Side-chain swaps in a minibinder against a bacterial MoaD/ThiS family protein

The target was a bacterial MoaD/ThiS family protein, with this sequence: MPTVHIPALFRERCGGAAAVQVEGRTLGELLLELDRRCPGIYGLIVENGAIRPELAIAIRGEVGTYSLDEPIDPDADVAIVPAIAGGRS

The starting design was a 92-residue minibinder: SLRKEIKKFVEEIKKKIKEKLKGIEELSDKEEERLLEEFRSEAIKEFREKFKGNKEVNSLFPEFYIGIYRKPDGWVVVFGIELRPIPPWLQQ

Modelled complex:
């Protein structure tokens, strides 16, 4: 069962959980199941059929531009990572 | 190449963050957010210093993705940099 690691920003929606195990064969399915456990979190992560630009996804520690169709292994770690803009501090 | 230099920089930053997390078994949400802001600020400073004078890099806007999460055997550090065209509102 994949594990989704929740950034502190969103944990209140998950009852304070830092990690949630949910079923899903693709990233999109995984995030829909996550929404059942963390009400409203899907809309915070997905916009117009894609991951919101202010967030990134890491699968097994690898940050990438993943589509919602991205396959997810049964034992994968999936992290939701806020983009912290600031190349011009 | 620039891609190779950025990849090396990313690995160096991940290593530094892992070292700073050594001995920390858990963090409150506030502590985690505070540390991530510190890591971001330090990464931006180091990036600018390392690529100071690189005209290709200086013509771009870096966006930093930093995250950490806990597994039984330690912290996992997630870090990435994406170089984007400078947004129009920052050119004015």
């Amino acid at each position: 069962m994949p594990t989704v690691h929740i950034p502190a920003l969103f944990r209140e929606r998950c009852g304070g959980a830092a990690a949630v195990q949910v079923e899903g064969r693709t990233l999109g399915e995984l995030l829909l199941e996550l929404d059942r456990r963390c009400p409203g979190i899907y809309g915070l992560i997905v916009e117009n059929g894609a991951i919101r630009p202010e967030l990134a996804i890491a699968i097994r520690g690898e940050v990438g531009t993943y589509s919602l169709d991205e396959p997810i292994d049964p034992d994968a770690d999936v992290a939701i990572v806020p983009a912290i803009a600031g190349g011009r501090s | 190449s620039l891609r190779k230099e950025i990849k090396k920089f990313v690995e160096e930053i991940k290593k530094k963050i892992k070292e700073k997390l050594k001995g920390i078994e858990e963090l409150s949400d506030k502590e985690e957010e505070r540390l991530l802001e510190e890591f971001r600020s330090e990464a931006i400073k180091e990036f600018r210093e390392k690529f100071k004078g690189n005209k290709e890099v200086n013509s771009l806007f870096p966006e930093f993705y930093i995250g950490i999460y806990r597994k039984p055997d330690g912290w996992v550090v997630v870090f990435g940099i994406e170089l984007r065209p400078i947004p129009p509102w920052l050119q004015q």

All structures and binding outcomes here were predicted by computer, and none was measured.

The first trial swapped binder proline 62 to valine, which tended to leave predicted binding alone. Pro62 made a backbone hydrogen bond with target Gly87, and valine kept it while adding another with Gly86. These and other new contacts with the target's tail brought no clear benefit, so the starting design remained the running best.

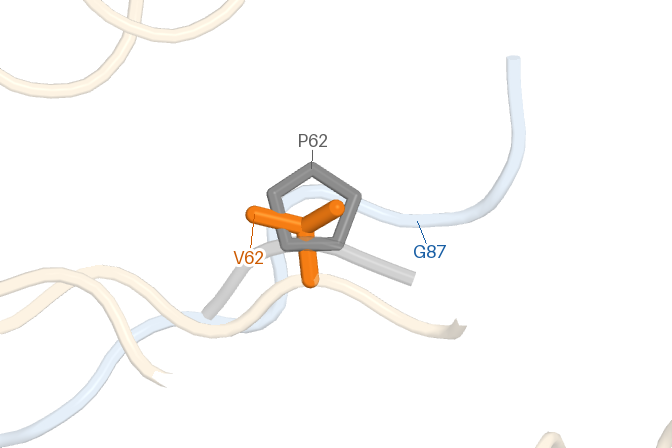
Proline 62 to valine near target Gly87, with the old side chain in gray, the new one in orange and the target in blue. In every panel, a dashed line is a polar contact in that particular model; a bond that most other predictions lack is treated as absent in the text.

With aspartate 29 to glutamate in place, the binder was predicted to underperform the running best. Both acids, on the binder's second helix, lay against target Ala8 and formed a salt bridge with Arg11. The contacts did not explain the loss, though the shorter acid may have suited the spacing better.

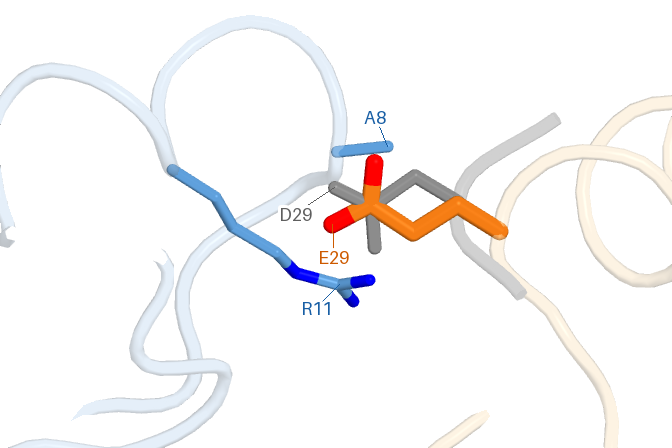
Aspartate 29 to glutamate, with target Ala8 and Arg11.

Isoleucine 66 to leucine was assessed next, and the modelled binder outperformed the running best. Either residue, on the binder's first strand, only grazed target Val81 and Pro82, so no new contact accounted for the gain. Moving the side chain's branch away from the backbone may have eased the local fit. Leu66 was carried forward.

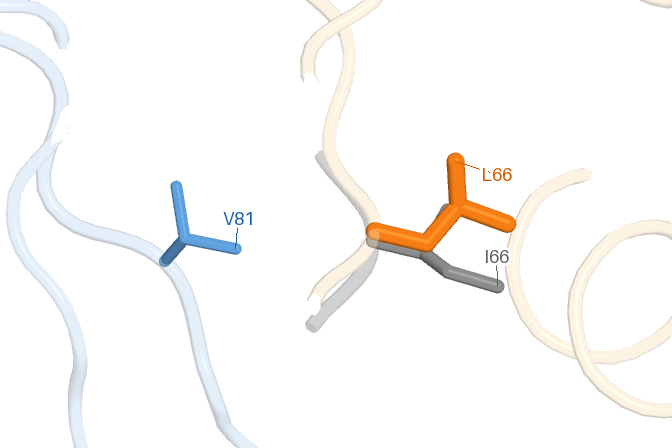
Isoleucine 66 to leucine, beside target Val81.

With glutamate 32 to glutamine, the design ranked below the running best in predicted binding. Glu32, on the second helix, formed a salt bridge with target Arg11, whereas glutamine hardly engaged it. Since the two side chains are nearly the same size, the missing negative charge was the likely cause.

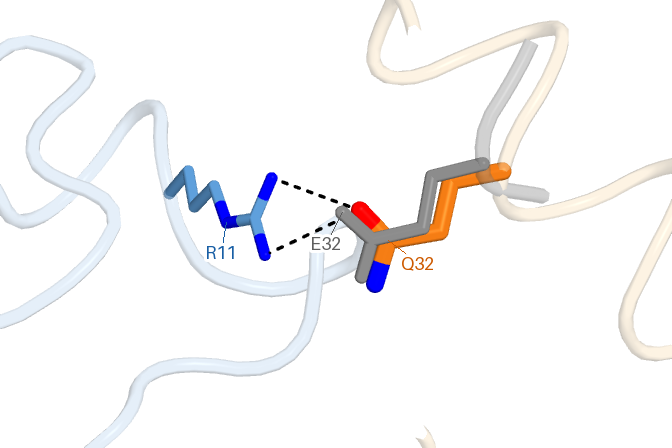
Glutamate 32 to glutamine, beside target Arg11.

Carrying arginine 40 to leucine and leucine 60 to lysine, the binder was expected to attach about as firmly as the running best. Leu40 rested on target Ile84 as arginine had, suggesting that this helix contact relied on hydrocarbon more than charge. Binder position 60, in a loop, had no lasting target contact in either form. Neither swap was kept.

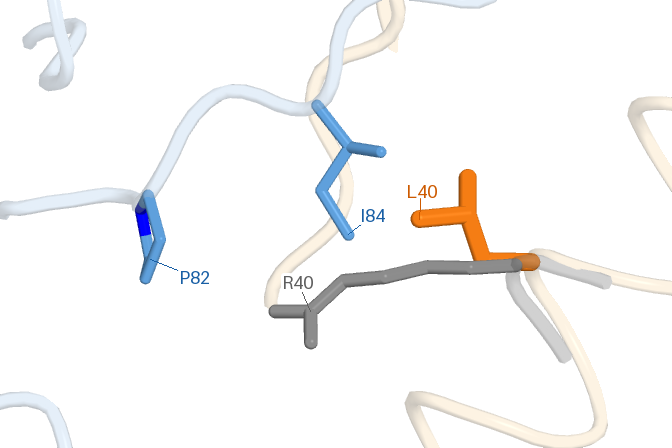
Arginine 40 to leucine, with target Pro82 and Ile84.

The next swap was tyrosine 65 to alanine, which greatly improved predicted binding. From the first strand, Tyr65 had pressed against target Ala56, Val63 and Ala83. Alanine only brushed those residues, along with Val81 and Pro82. Elsewhere, binder Pro62 gained packing against target Gly87, and binder Val78 against target Gly61. The rigid ring had probably been too bulky for this nonpolar patch, a reminder that a contact need not be favorable. Ala65 joined the running best.

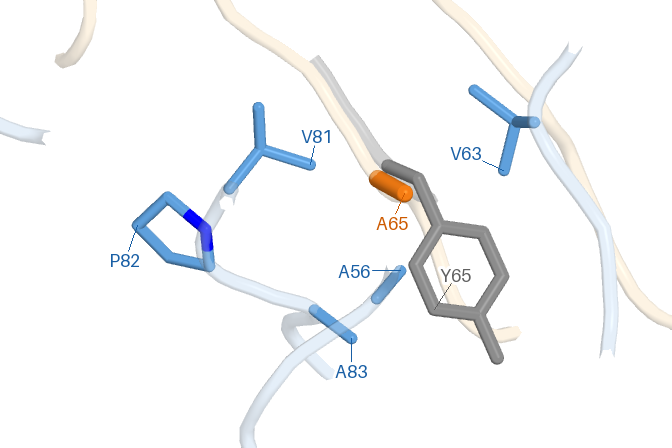
Tyrosine 65 to alanine, among target Ala56, Val63, Val81, Pro82 and Ala83.

With phenylalanine 79 to methionine in place, the modelled binder appeared to match the running best. Both side chains, on the second strand, made only glancing contact with target Val63. Binder Val78 gained a contact with that same residue to no evident effect, and Phe79 stayed.

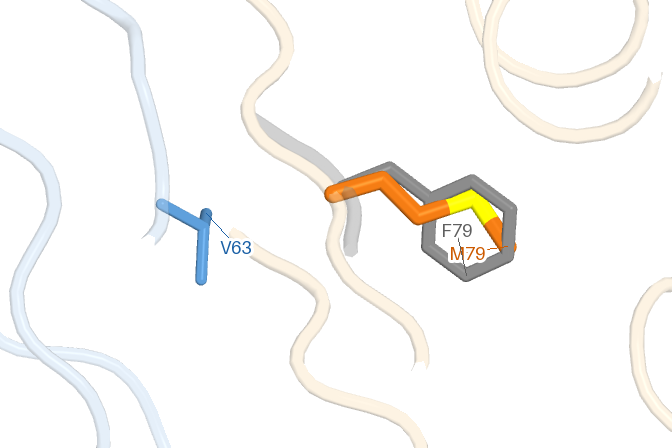
Phenylalanine 79 to methionine, near target Val63.

When glutamate 33 to methionine was assessed, the binder was predicted to perform like the running best. Both residues leaned on target Ala8 from the second helix. Unlike its neighbor Glu32, binder Glu33 had no salt bridge to the target, which may be why its charge was dispensable. The swap was not kept.

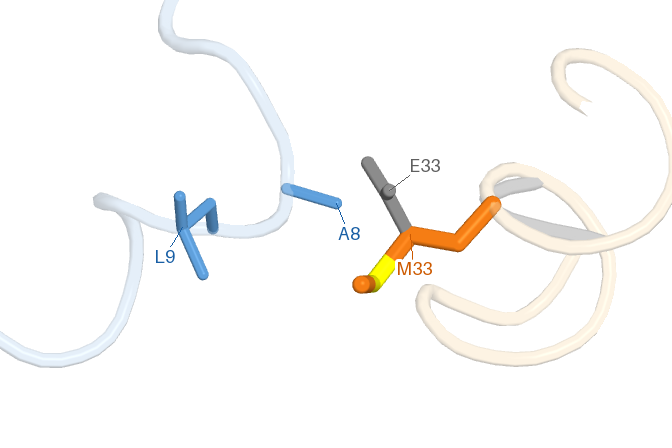
Glutamate 33 to methionine, with target Ala8 and Leu9.

With phenylalanine 64 to valine, the design ranked alongside the running best in computed binding. Valine preserved the first strand's backbone hydrogen bond with target Ile84 but lost the packing against Gly86, and several other contacts shifted. The backbone pairing seemed to matter more here than the aromatic ring. Phe64 was retained.

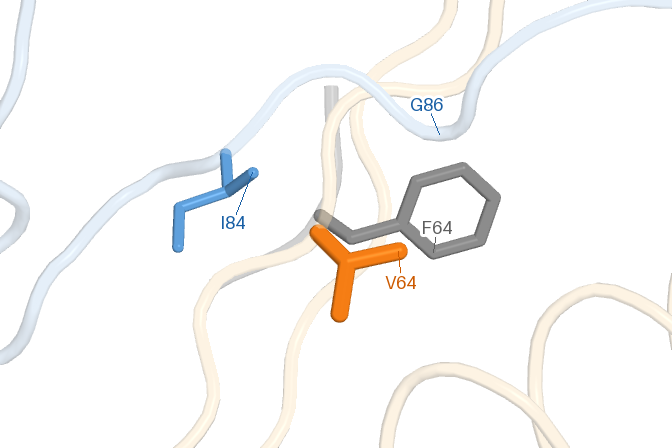
Phenylalanine 64 to valine, with target Ile84 and Gly86.

Carrying phenylalanine 79 to leucine and glycine 80 to leucine, the binder was expected to attach less firmly than the running best. Position 79 still only skimmed target Val63, while Leu80 sat against it where glycine had scarcely reached. Added bulk on the second strand may have crowded the interface, but neither swap was tried alone, so the blame could not be assigned.

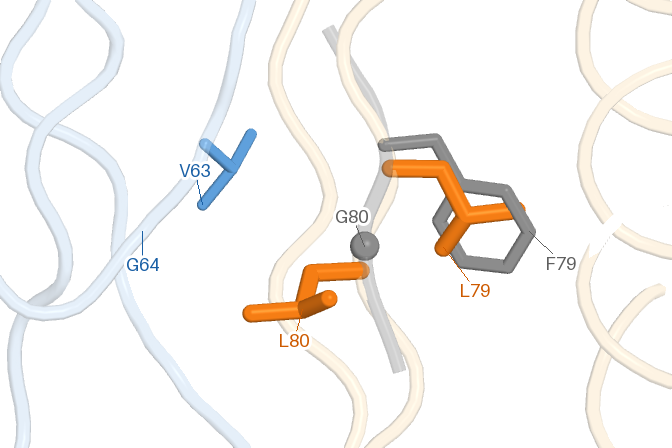
Phenylalanine 79 to leucine and glycine 80 to leucine, with target Val63 and Gly64.

Then came leucine 66 to lysine, which sharply worsened predicted binding. Leu66 had lightly touched target Val81 and Pro82, but the lysine variant could not be placed reliably on the target, leaving no new contacts to interpret. A plausible cause was the cost of putting a charge in nonpolar surroundings, whether at the interface or within the binder's own fold.

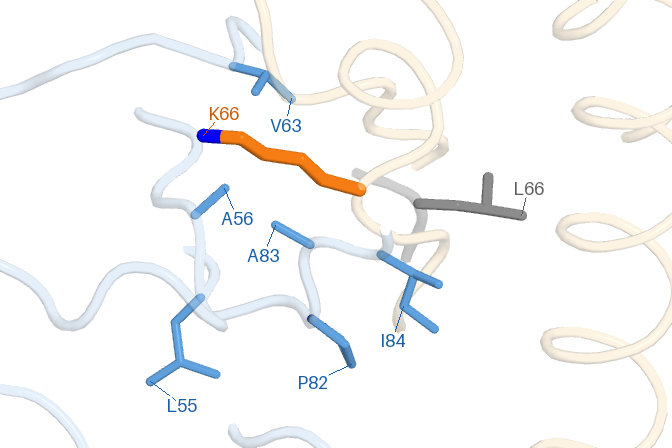
Leucine 66 to lysine, laid onto the earlier design's pose, with target Leu55, Ala56, Val63, Pro82, Ala83 and Ile84.

With arginine 48 to lysine in place, the binder was predicted to match the running best. From the second helix, each side chain donated a hydrogen bond to the backbone of target Gly86, so either long, basic residue apparently served. Arg48 stayed.

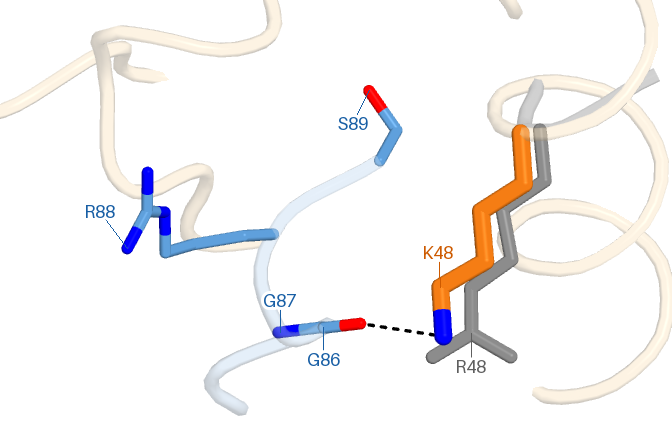
Arginine 48 to lysine, with target Gly86, Gly87, Arg88 and Ser89.

Alanine 65 to methionine was assessed, and the modelled binder performed like the running best. Methionine turned alanine's light touches into fuller contact with target Ala56, Val63 and Ala83, the residues tyrosine had met. Tyrosine's cost therefore seemed to come from its broad, stiff ring or its hydroxyl, since a fairly large but flexible nonpolar chain was tolerated. Ala65 remained.

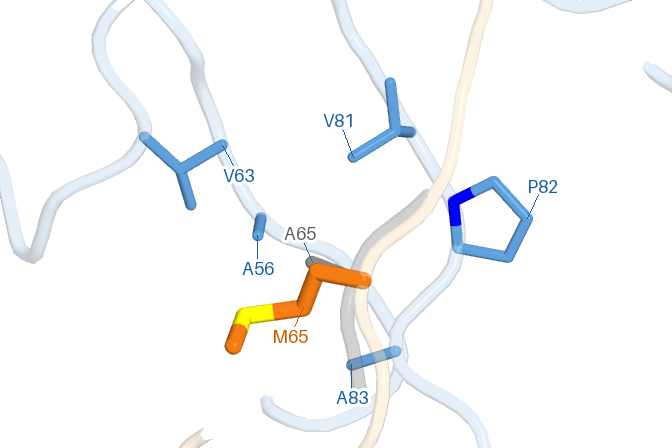
Alanine 65 to methionine, among target Ala56, Val63, Val81, Pro82 and Ala83.

With arginine 40 to aspartate and leucine 66 to lysine, the design ranked far below the running best in predicted binding. Arg40 had lain against target Ile84 and Leu66 near target Val81 and Pro82, but the variant gave no trustworthy bound arrangement. Lys66 alone had already had that effect, so the trial said little about Asp40.

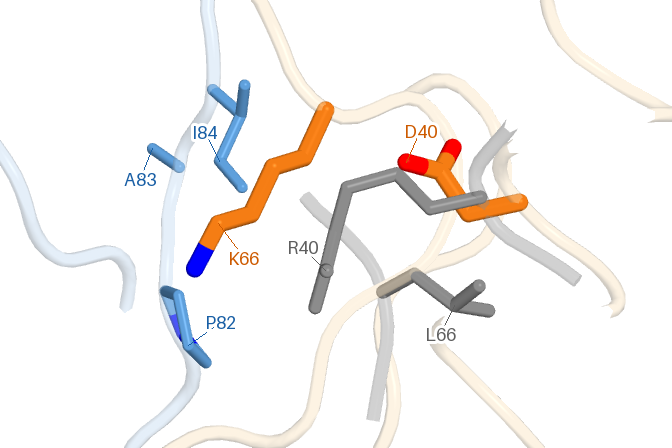
Arginine 40 to aspartate and leucine 66 to lysine, laid onto the earlier design's pose, with target Pro82, Ala83 and Ile84.

Carrying phenylalanine 61 to leucine and glutamate 63 to valine, the binder was expected to attach more firmly than the running best. On the first strand, Leu61 kept phenylalanine's contact with target Ala85 and gave up the one with Arg88. Binder Val63 nestled against target Ala83, Ile84 and Ala85, where glutamate had only grazed the last two.

Binder Leu66 also gained a backbone hydrogen bond with target Pro82, binder Val78 met target Val81, and binder Arg84 bonded to the backbone of target Pro53. Valine is nonpolar and favors strands, so it may have tightened the pairing with the target's strand, although the two swaps shared the credit. Both were carried forward.

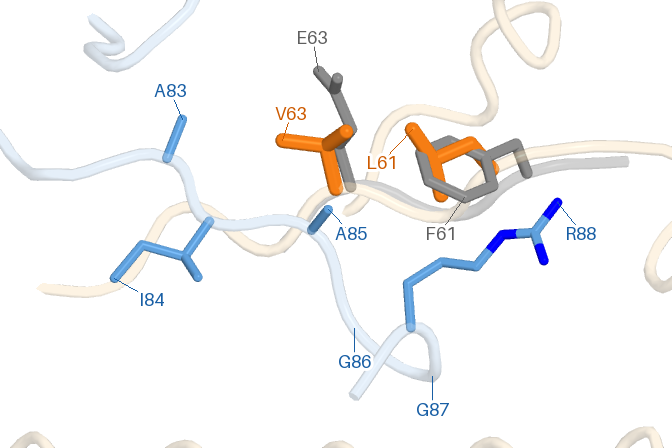
Phenylalanine 61 to leucine and glutamate 63 to valine, along target Ala83 through Arg88.

The following trial swapped leucine 66 to methionine, which tended to leave predicted binding unchanged. Methionine maintained the backbone hydrogen bond with target Pro82. Like leucine, it is uncharged and has no branch next to the backbone, which may explain why both suited this position. Leu66 stayed.

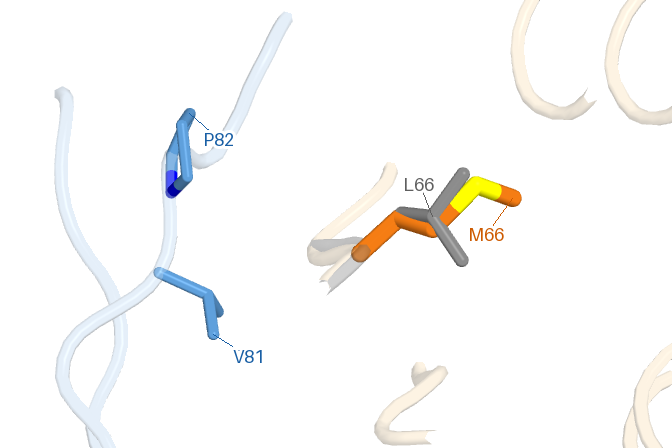
Leucine 66 to methionine, with target Val81 and Pro82.

With isoleucine 86 to aspartate in place, the modelled binder appeared to equal the running best. This loop residue exchanged packing against target Arg88 for a salt bridge with it. Water competes for charged groups, so the bridge may have been worth no more than the contact it replaced. Ile86 was retained.

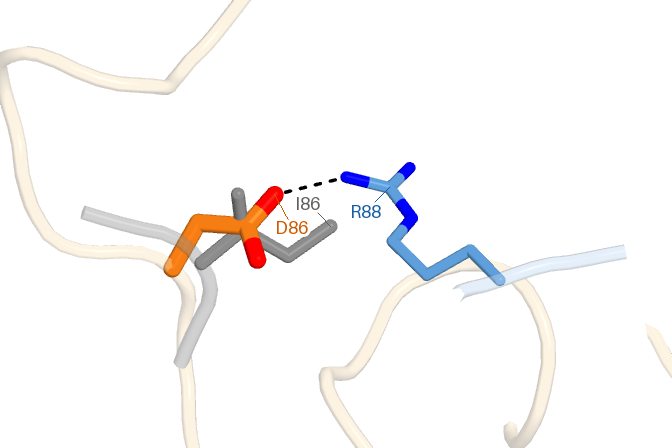
Isoleucine 86 to aspartate, beside target Arg88.

Phenylalanine 64 to aspartate and alanine 65 to glycine were assessed together, and the binder was predicted to underperform the running best. Asp64 held the backbone bond with target Ile84 but lost the packing on Gly86, and Gly65 no longer reached target Ala56 or Val63. The backbone bond between binder Leu66 and target Pro82 also disappeared. Aspartate and glycine both form strands poorly, so either or both may have loosened the pairing.

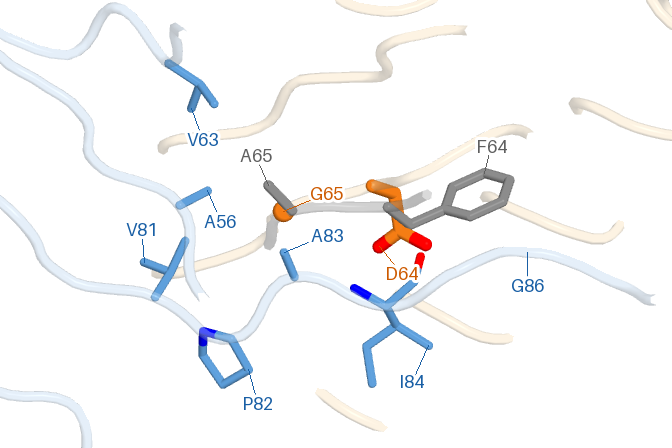
Phenylalanine 64 to aspartate and alanine 65 to glycine, with target Ala56, Val63, Val81 through Ile84, and Gly86.

The best design overall combined isoleucine 66 to leucine, tyrosine 65 to alanine, phenylalanine 61 to leucine and glutamate 63 to valine. Its predicted binding was far better than the starting design's, and its interface was modelled with confidence.

Its sequence was: SLRKEIKKFVEEIKKKIKEKLKGIEELSDKEEERLLEEFRSEAIKEFREKFKGNKEVNSLLPVFALGIYRKPDGWVVVFGIELRPIPPWLQQ

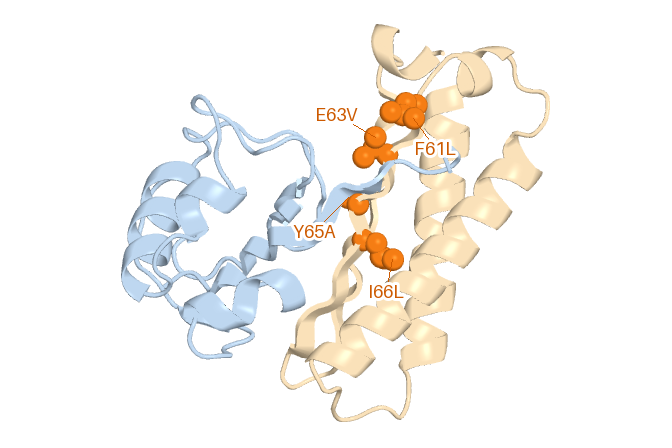
The whole final complex, with the target in pale blue, the binder in pale orange and the side chains that differ from the start as orange spheres.

The predictions favored a binder whose first strand paired with the target from Pro82 to Gly86, through backbone hydrogen bonds at binder positions 62, 64 and 66, and carried nonpolar side chains. Along that strand they preferred Leu61 together with Val63, alanine or methionine at 65, and leucine or methionine at 66, while accepting phenylalanine or valine at 64. On the second helix they favored two acids facing target Arg11, aspartate at 29 and glutamate at 32. Binder Tyr69 against target His5, Asp77 and Ala79, binder Lys71 paired with target Asp77, and binder Val78 against target Ala58 and Val81 extended the interface, but were never varied.

Binder positions 33, 40, 48, 62, 79 and 86 each tolerated a replacement without a clear gain. The predictions argued most strongly against lysine at 66 and tyrosine at 65, and also against isoleucine at 66, a longer acid at 29 and loss of the charge at 32. They disfavored two combinations as well: leucines at both 79 and 80, and aspartate at 64 with glycine at 65.